# A nanobody against S-adenosylmethionine tRNA ribosyltransferase

The starting design was a nanobody that sat with its CDR3 between the first helix and the C-terminal tail of its target, a bacterial S-adenosylmethionine tRNA ribosyltransferase, or possibly one domain of it. All structures and binding effects here are model predictions, and experiments might show otherwise.

Target sequence: MSEKRLREAILRLACERAPGKTICPSDAARAVGGDDWRDLMEAARDIARDLARAGDVEIMQRGEVIDPEAQWRGPIRIRARPR

Starting design: QVQLVESGGALVQPGGSLRLSCAASGFTENIHVMRWYRQAPGKEREWVAAINRRTGSTTYEDSVKGRFTISRDDARNTVYLQMNSLKPEDTAVYYCAAIVIPFVIAEGLFRIRIHWGQGTQVTVSS

Folding the sequences together gives this model.
């Protein structure tokens, strides 16, 4: 249940930004989980990776797109990739 | 499929005003954001403005803030770009774009699509 809503929230929120602007996983987690958003953070990060593998978003750190198959540490940003 | 048709491009004098229209047809229920872009001769296509279909919230590129206004008419599936205080550097082909997110049912069915209109020419010259 939360996986579907998180996926929809990531895509919707990322597309609502101006081109090139990003969201973080917590934006989606808060949209779905409200005050319990921290419980959704691991799922939000995992779903962002899945969406990047599918080509719908890019995962970014420090202004650079990173490979969704790579291991990364620390905060990530998510950018929509409309095709 | 979504189809977009722009209209309203014209030749205008500096300081003038112009309103562009973008009519959407087809499967429009999955459009989440409508955008205007422009492309001047010899330059990259650049984003100009966007409107969120769900909330009506608008955003603008810095050089057009205060001069351009994006708006919508949901009954007609049409988005407008009101352009005031036009300058020669606003000369470009203006493109409407729709960002489509289909219903999310299963992983792998999520394909964010961008649909483009054919463009309408705006020329700002004395």
């Amino acid at each position: 249940m939360s996986e579907k809503r998180l996926r929809e929230a990531i895509l919707r929120l990322a597309c609502e930004r101006a081109p090139g602007k990003t969201i973080c996983p917590s934006d989606a987690a808060r949209a779905v989980g409200g005050d319990d958003w921290r419980d959704l953070m691991e799922a939000a990060r995992d779903i962002a990776r899945d969406l990047a593998r599918a080509g719908d978003v890019e995962i970014m750190q420090r202004g650079e797109v990173i490979d969704p198959e790579a291991q990364w540490r620390g905060p990530i940003r998510i950018r929509a990739r409309p095709r | 499929q979504v189809q977009l048709v722009e209209s309203g491009g014209a030749l205008v004098q500096p300081g003038g005003s112009l309103r562009l229209s973008c009519a959407a047809s087809g499967f429009t229920e999955n459009i989440h954001v409508m955008r205007w872009y422009r492309q001047a001769p010899g330059k990259e296509r650049e984003w100009v403005a966007a409107i969120n279909r769900r909330t009506g919230s608008t955003t603008y590129e810095d050089s057009v803030k205060g001069r351009f206004t994006i708006s919508r008419d949901d009954a007609r599936n049409t988005v407008y770009l009101q352009m005031n205080s036009l300058k020669p550097e606003d000369t470009a082909v203006y493109y409407c774009a729709a960002i489509v997110i289909p219903f999310v049912i299963a992983e792998g069915l999520f394909r964010i699509r961008i649909h483009w209109g054919q463009g309408t020419q705006v020329t700002v010259s004395s």

Numbering runs sequentially along each chain and follows no antibody scheme. The binder's Ile99, Ile101, Ile112 and Ile114 covered a nonpolar patch formed by target Leu11, Cys15 and Pro82, and Ile112 paired its backbone with that of target Arg83. To one side, binder Val33, Asn52 and Arg54 gathered around target Glu16, while binder Arg35 and Trp47 rested against target Pro19. To the other, binder Phe110 lay on target Arg7 and Leu51.

Each trial made substitutions in the working design, the best nanobody up to that point.

## The patch around target Leu11 and Cys15

Trial 1 changed Ile101 to Val and Arg113 to Lys, and was predicted to be deleterious. Valine, a carbon shorter, only grazed target Leu11 and Cys15, where isoleucine had packed. Position 113 hardly reached the target either way, so the thinner packing seemed the likelier cause.

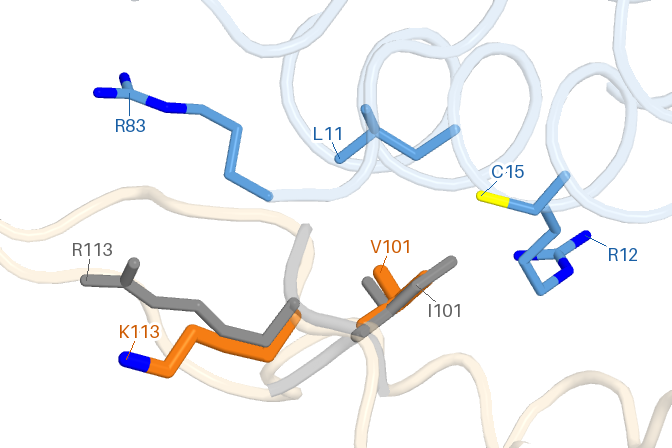
Ile101 to Val and Arg113 to Lys near target Leu11, Cys15 and Arg83, with old side chains gray, new ones orange and target residues blue. Dashes in these pictures mark polar contacts in a single prediction; some don't hold up in repeat predictions, and the text doesn't count them.

Trial 2 combined Ile99 to Thr, Ile101 to Val, Ile112 to Leu and Ile114 to Glu, for a predicted loss. The variant could not be placed reliably. Two isoleucines that had touched target Pro82 became polar or charged, which plausibly suited its nonpolar ring poorly.

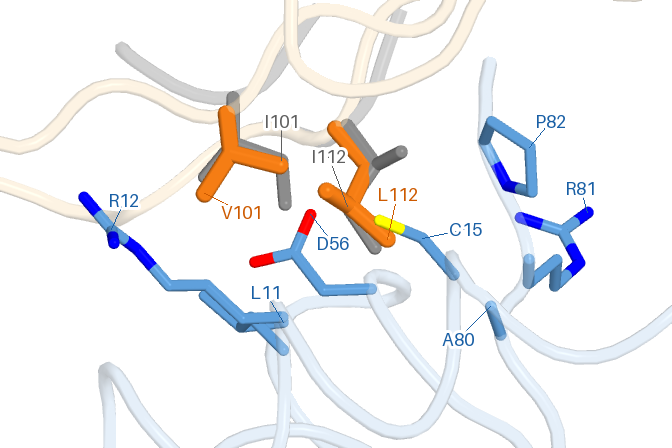
Ile112 to Leu and Ile101 to Val beside target Leu11, Cys15 and Pro82.

In trial 3, Asn52 to His with Ile112 to Tyr was computed to be strongly unfavorable. No dependable pose emerged. Tyrosine may have been too bulky for the space between target Leu11, Cys15 and Pro82, though histidine also replaced a hydrogen-bond partner of target Glu16.

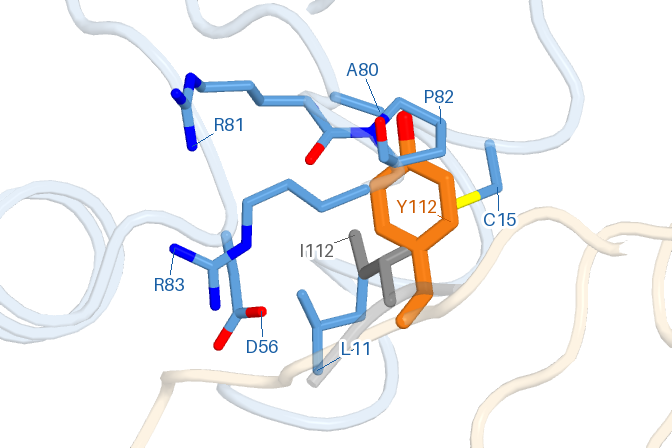
Ile112 to Tyr, overlaid on the earlier pose, among target Leu11, Cys15 and Pro82.

Trial 4, Ile99 to Asp and Phe110 to Trp, gave a large predicted loss. The binding mode was uncertain, but burying a carboxylate against target Cys15 and Pro82 would be expected to cost a good deal. The larger ring's effect could not be separated out.

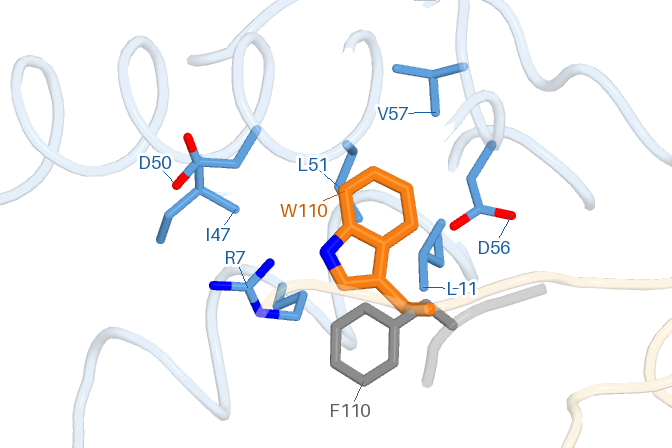
Phe110 to Trp, superposed on the earlier pose, near target Arg7, Leu11 and Leu51.

## The flanks at target Glu16 and Arg7

Trial 5 changed Arg54 to Tyr, Arg111 to Tyr and Arg113 to Gln, and was predicted to be very harmful. Binder Arg54 had formed a salt bridge with target Glu16, and Arg111 a hydrogen bond to the backbone of target Ala54. Without a trustworthy pose, their importance remained unclear.

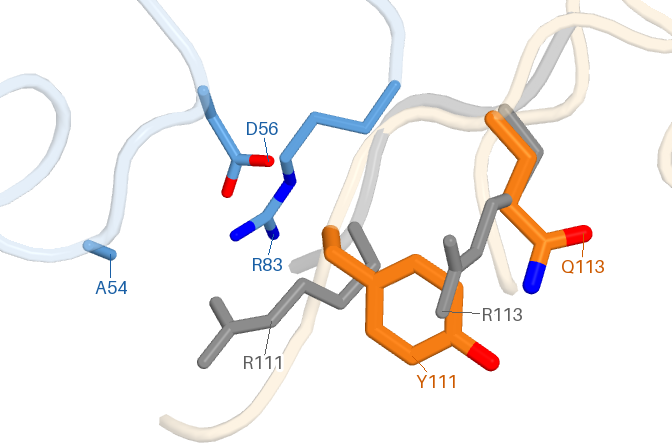
Arg111 to Tyr and Arg113 to Gln by target Ala54, Asp56 and Arg83.

Trial 6 paired Arg54 to Tyr with Phe110 to Gln and was computed to be markedly unfavorable. The model found no convincing placement. The pair removed both a charge facing target Glu16 and a ring lying on target Arg7 and Leu51, and either could have mattered.

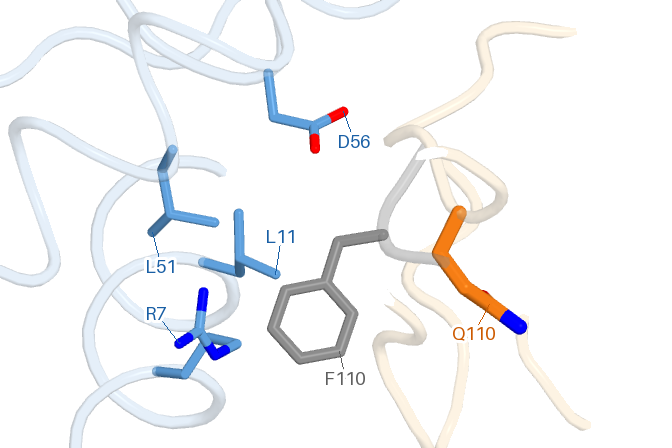
Phe110 to Gln, laid onto the earlier pose, near target Arg7 and Leu51.

Trial 7 made Arg35 to Lys, Ile99 to Asn, Phe110 to Tyr and Ile112 to Glu, a large predicted loss. Its pose was unresolved. Glutamate at 112 was a reasonable suspect, since it would bring a negative charge onto the nonpolar patch and close to target Asp56.

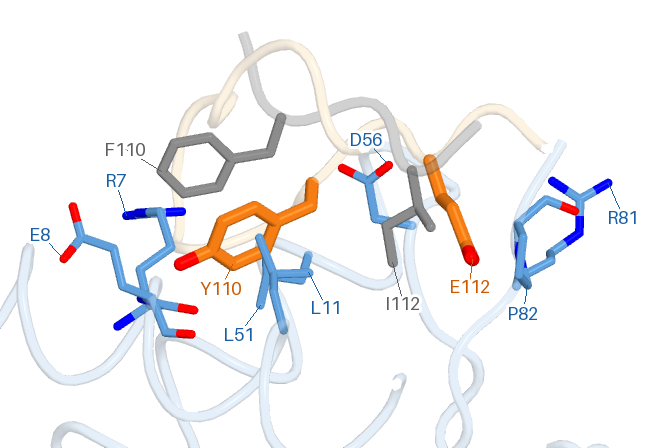
Ile112 to Glu and Phe110 to Tyr, overlaid on the earlier pose, with target Arg7, Leu11, Asp56 and Pro82.

In trial 8, Asn52 to Asp, Glu107 to Gly and Phe110 to Leu were together predicted to be highly deleterious. No reliable complex was obtained. Aspartate might repel target Glu16, to which asparagine had hydrogen-bonded, and glycine might loosen CDR3.

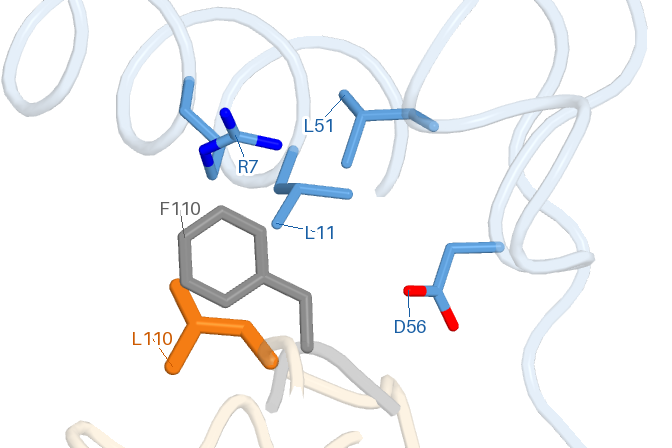
Phe110 to Leu near target Arg7, Leu11 and Leu51.

Trial 9, Val104 to Leu and Phe110 to His, was predicted to be neutral. Position 104 made no lasting contact in either form. Histidine gave up the packing on target Arg7 and Leu51 and merely brushed target Asp56, suggesting that this packing was dispensable. The starting sequence remained the working design.

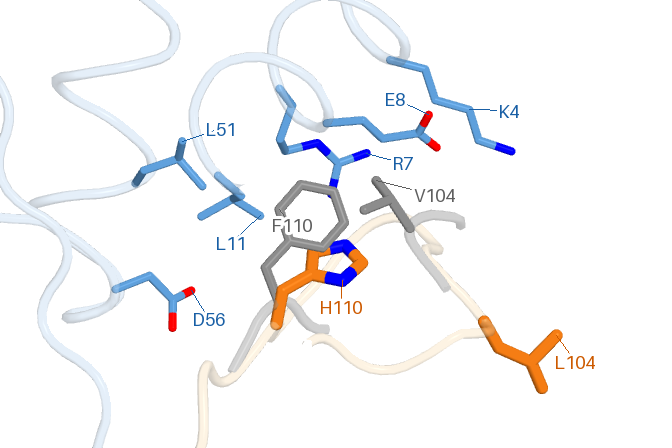
Phe110 to His and Val104 to Leu, with target Arg7, Leu51 and Asp56.

## The target's first helix and tail

Trial 10 brought Asn52 to Ile, Arg54 to Asn, Ile101 to Leu and Arg113 to Tyr, for a large predicted gain. Tyrosine packed against target Arg83, which arginine had scarcely reached, and an aromatic ring is plausibly a better neighbor for that residue than another positive charge. Binder Ile52 still lay against target Glu16, although the hydrogen bond from 52 and the salt bridge from 54 were gone.

Binder Leu101 traded target Leu11 for Arg12, binder Phe103 took up contact with Leu11, and binder Glu107 gained a salt bridge to target Lys4. No single substitution could be credited, and all four were carried forward.

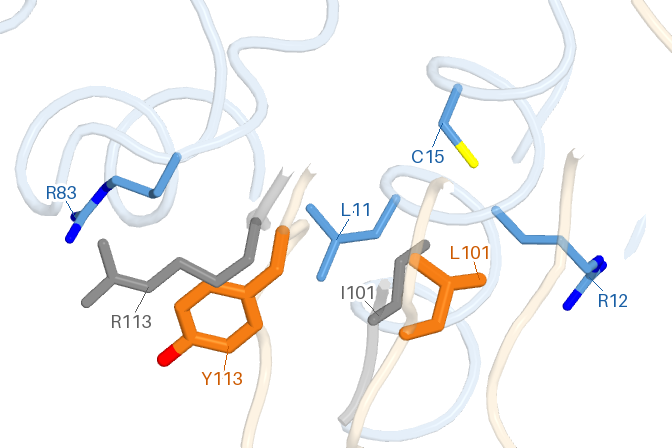
Ile101 to Leu and Arg113 to Tyr beside target Arg12, Cys15 and Arg83.

Trial 11, His32 to Gln with Ile112 to Leu, was predicted to be beneficial. Glutamine settled against target Cys15, whereas histidine had touched target Arg12 and hydrogen-bonded to Glu16. Leucine kept the packing on target Leu11, Cys15 and Pro82 and the backbone pairing with Arg83. Nearby, binder Leu101 moved off Cys15 onto target Glu8 and Leu11, so the helix may have been covered more snugly overall. Both substitutions entered the working design.

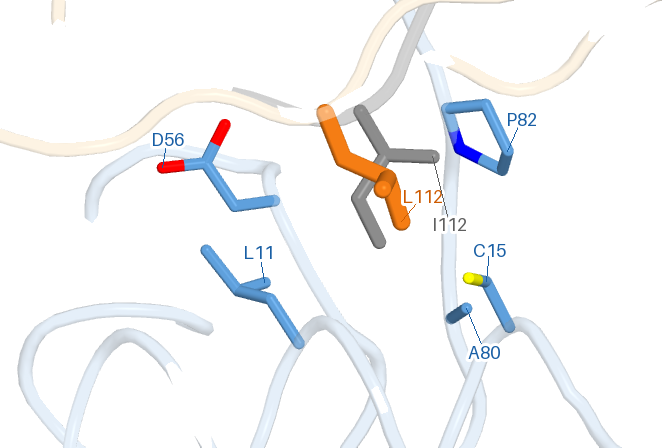
Ile112 to Leu among target Leu11, Cys15, Ala80 and Pro82.

Trial 12 changed Gln32 to His, Asn54 to Arg and Leu112 to Ile, and was computed to be unfavorable. The previous contacts at 32 and 112 returned, while Arg54 found no stable partner. This supported the Gln32 and Leu112 pair, which stayed, without showing which member mattered more.

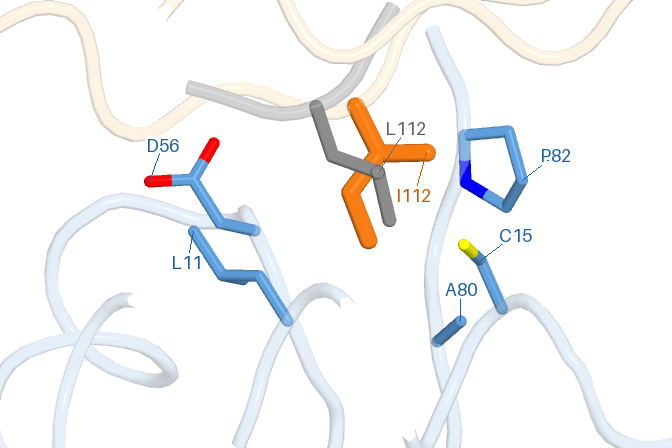
Leu112 to Ile among target Leu11, Cys15, Ala80 and Pro82.

## CDR3 along target Arg7 and Asp56

Trial 13 introduced Ala106 to Asp, Leu109 to Val, Phe110 to Pro and Ile114 to Glu, and was predicted to be very harmful. In the working design, Phe110 packed against target Lys4 and Glu8, with a backbone hydrogen bond to Arg7. Proline lost these contacts and simply leaned on Arg7, which the shorter Val109 now hardly reached. Glu114 kept its backbone bond to target Arg83 but lost the packing on Pro82, and position 106 stayed out of contact. The damage was probably spread over several sites.

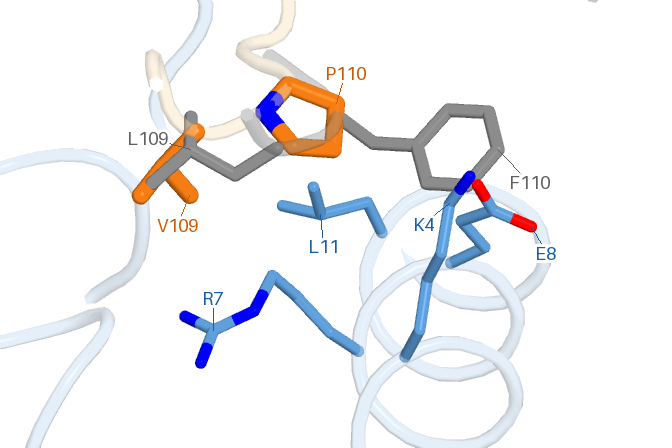
Phe110 to Pro and Leu109 to Val near target Lys4, Arg7 and Glu8.

In trial 14, Val33 to Phe, Ile52 to Leu, Phe110 to Asp and Arg111 to Gln produced a large predicted loss. With no credible pose, the reasons were conjectural. Phenylalanine could crowd target Cys15 and Glu16, aspartate would approach the like-charged target Glu8, and glutamine could not keep Arg111's salt bridge to target Asp56.

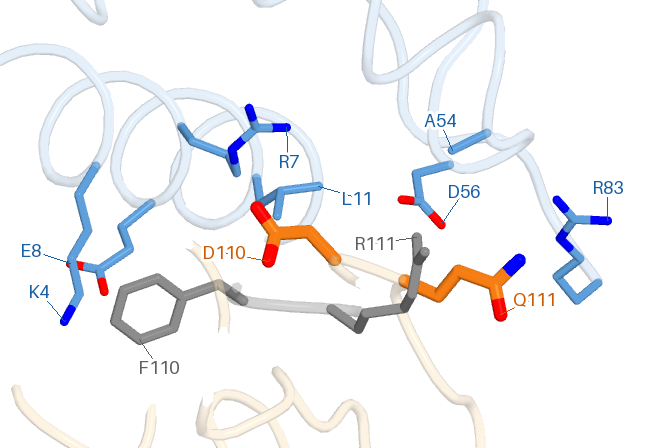
Arg111 to Gln and Phe110 to Asp by target Arg7, Glu8, Asp56 and Arg83.

Trial 15, Asn54 to Arg, Leu101 to Ile and Leu109 to Gln, was predicted to be helpful. Glutamine preserved the packing on target Arg7 and added a hydrogen bond, as an amide can with a guanidinium group. Ile101 held target Leu11 and Arg12 but left Glu8, and Arg54 lay against Arg12 despite their like charges. Binder Arg111 and Leu112 also gained packing on target Asp56. The new bond was an attractive explanation, though it was not isolated. All three substitutions were kept.

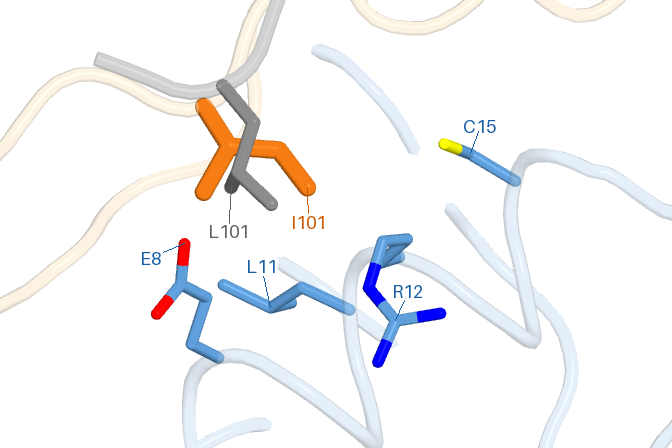
Leu101 to Ile beside target Glu8, Leu11, Arg12 and Cys15.

Trial 16 made Ile52 to Asn, Gln109 to Leu, Phe110 to Tyr and Tyr113 to Arg, and was computed to be strongly unfavorable. The hydrogen bonds from 109 and 110 to target Arg7 disappeared, as did the ring against target Arg83, and binder Leu112 came off target Leu11. Asn52 regained its hydrogen bond to target Glu16 and Tyr110 spread across the helix, but these evidently did not compensate.

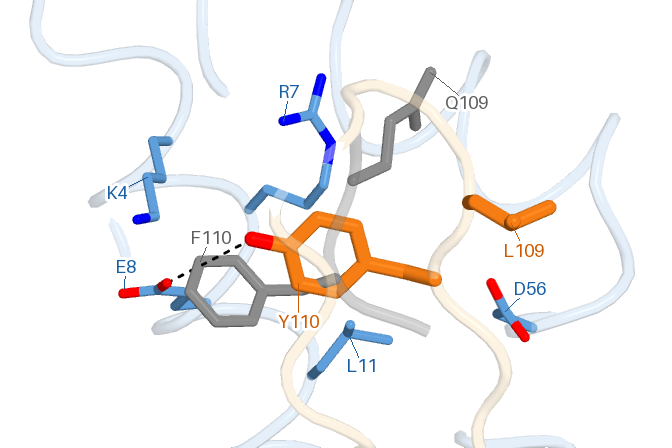
Phe110 to Tyr and Gln109 to Leu near target Arg7, Glu8 and Leu11.

Trial 17 combined Arg35 to Lys, Leu112 to Ser, Tyr113 to Arg and Ile114 to Thr, for a large predicted loss. The complex could not be modelled with confidence. Small polar residues at 112 and 114 would probably leave the nonpolar patch poorly covered, and lysine might not reproduce Arg35's hydrogen bond to the backbone of target Cys15.

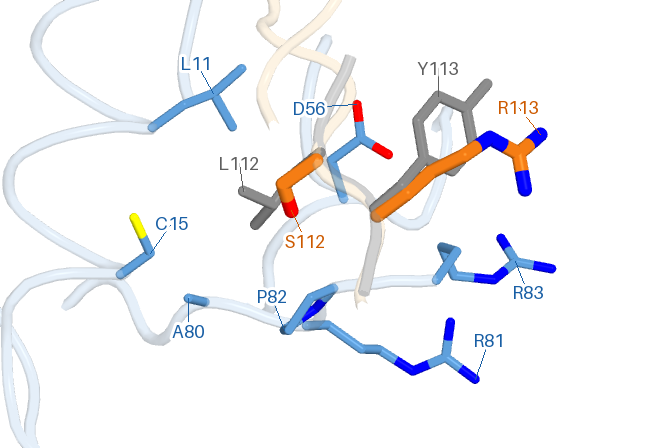
Leu112 to Ser and Tyr113 to Arg, superposed on the earlier pose, with target Leu11, Cys15, Pro82 and Arg83.

## The whole interface

The best design overall was that of trial 15, with a confidently modelled interface and a large predicted gain over the start. Its net substitutions were His32 to Gln, Asn52 to Ile, Leu109 to Gln, Ile112 to Leu and Arg113 to Tyr.

Final design: QVQLVESGGALVQPGGSLRLSCAASGFTENIQVMRWYRQAPGKEREWVAAIIRRTGSTTYEDSVKGRFTISRDDARNTVYLQMNSLKPEDTAVYYCAAIVIPFVIAEGQFRLYIHWGQGTQVTVSS

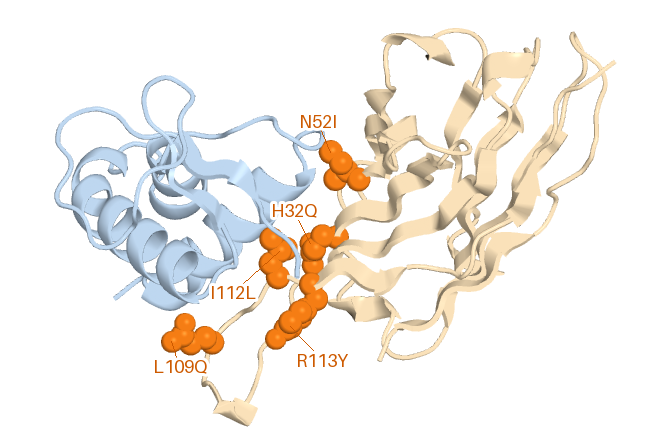
The final complex, with the target pale blue, the binder pale orange and side chains that differ from the start as orange spheres.

The predictions favored an aliphatic center, with binder Ile99, Ile101, Leu112 and Ile114 covering target Leu11, Cys15 and Pro82, and the backbone of 112 paired with target Arg83. Around it they favored tyrosine at 113 against target Arg83, glutamine at 109 bonding to target Arg7, phenylalanine at 110 along the helix, and arginine at 111 beside target Asp56. Near target Cys15 and Glu16, the better designs carried Gln32 and Ile52, which offered packing in place of hydrogen bonds.

Variants with charged or small polar residues at 99, 112 or 114, an aromatic ring at 112 or 33, valine at 101, or proline or aspartate at 110 were all predicted to bind less well. Because every trial changed several residues, these preferences rest on combinations and are less certain for any one position.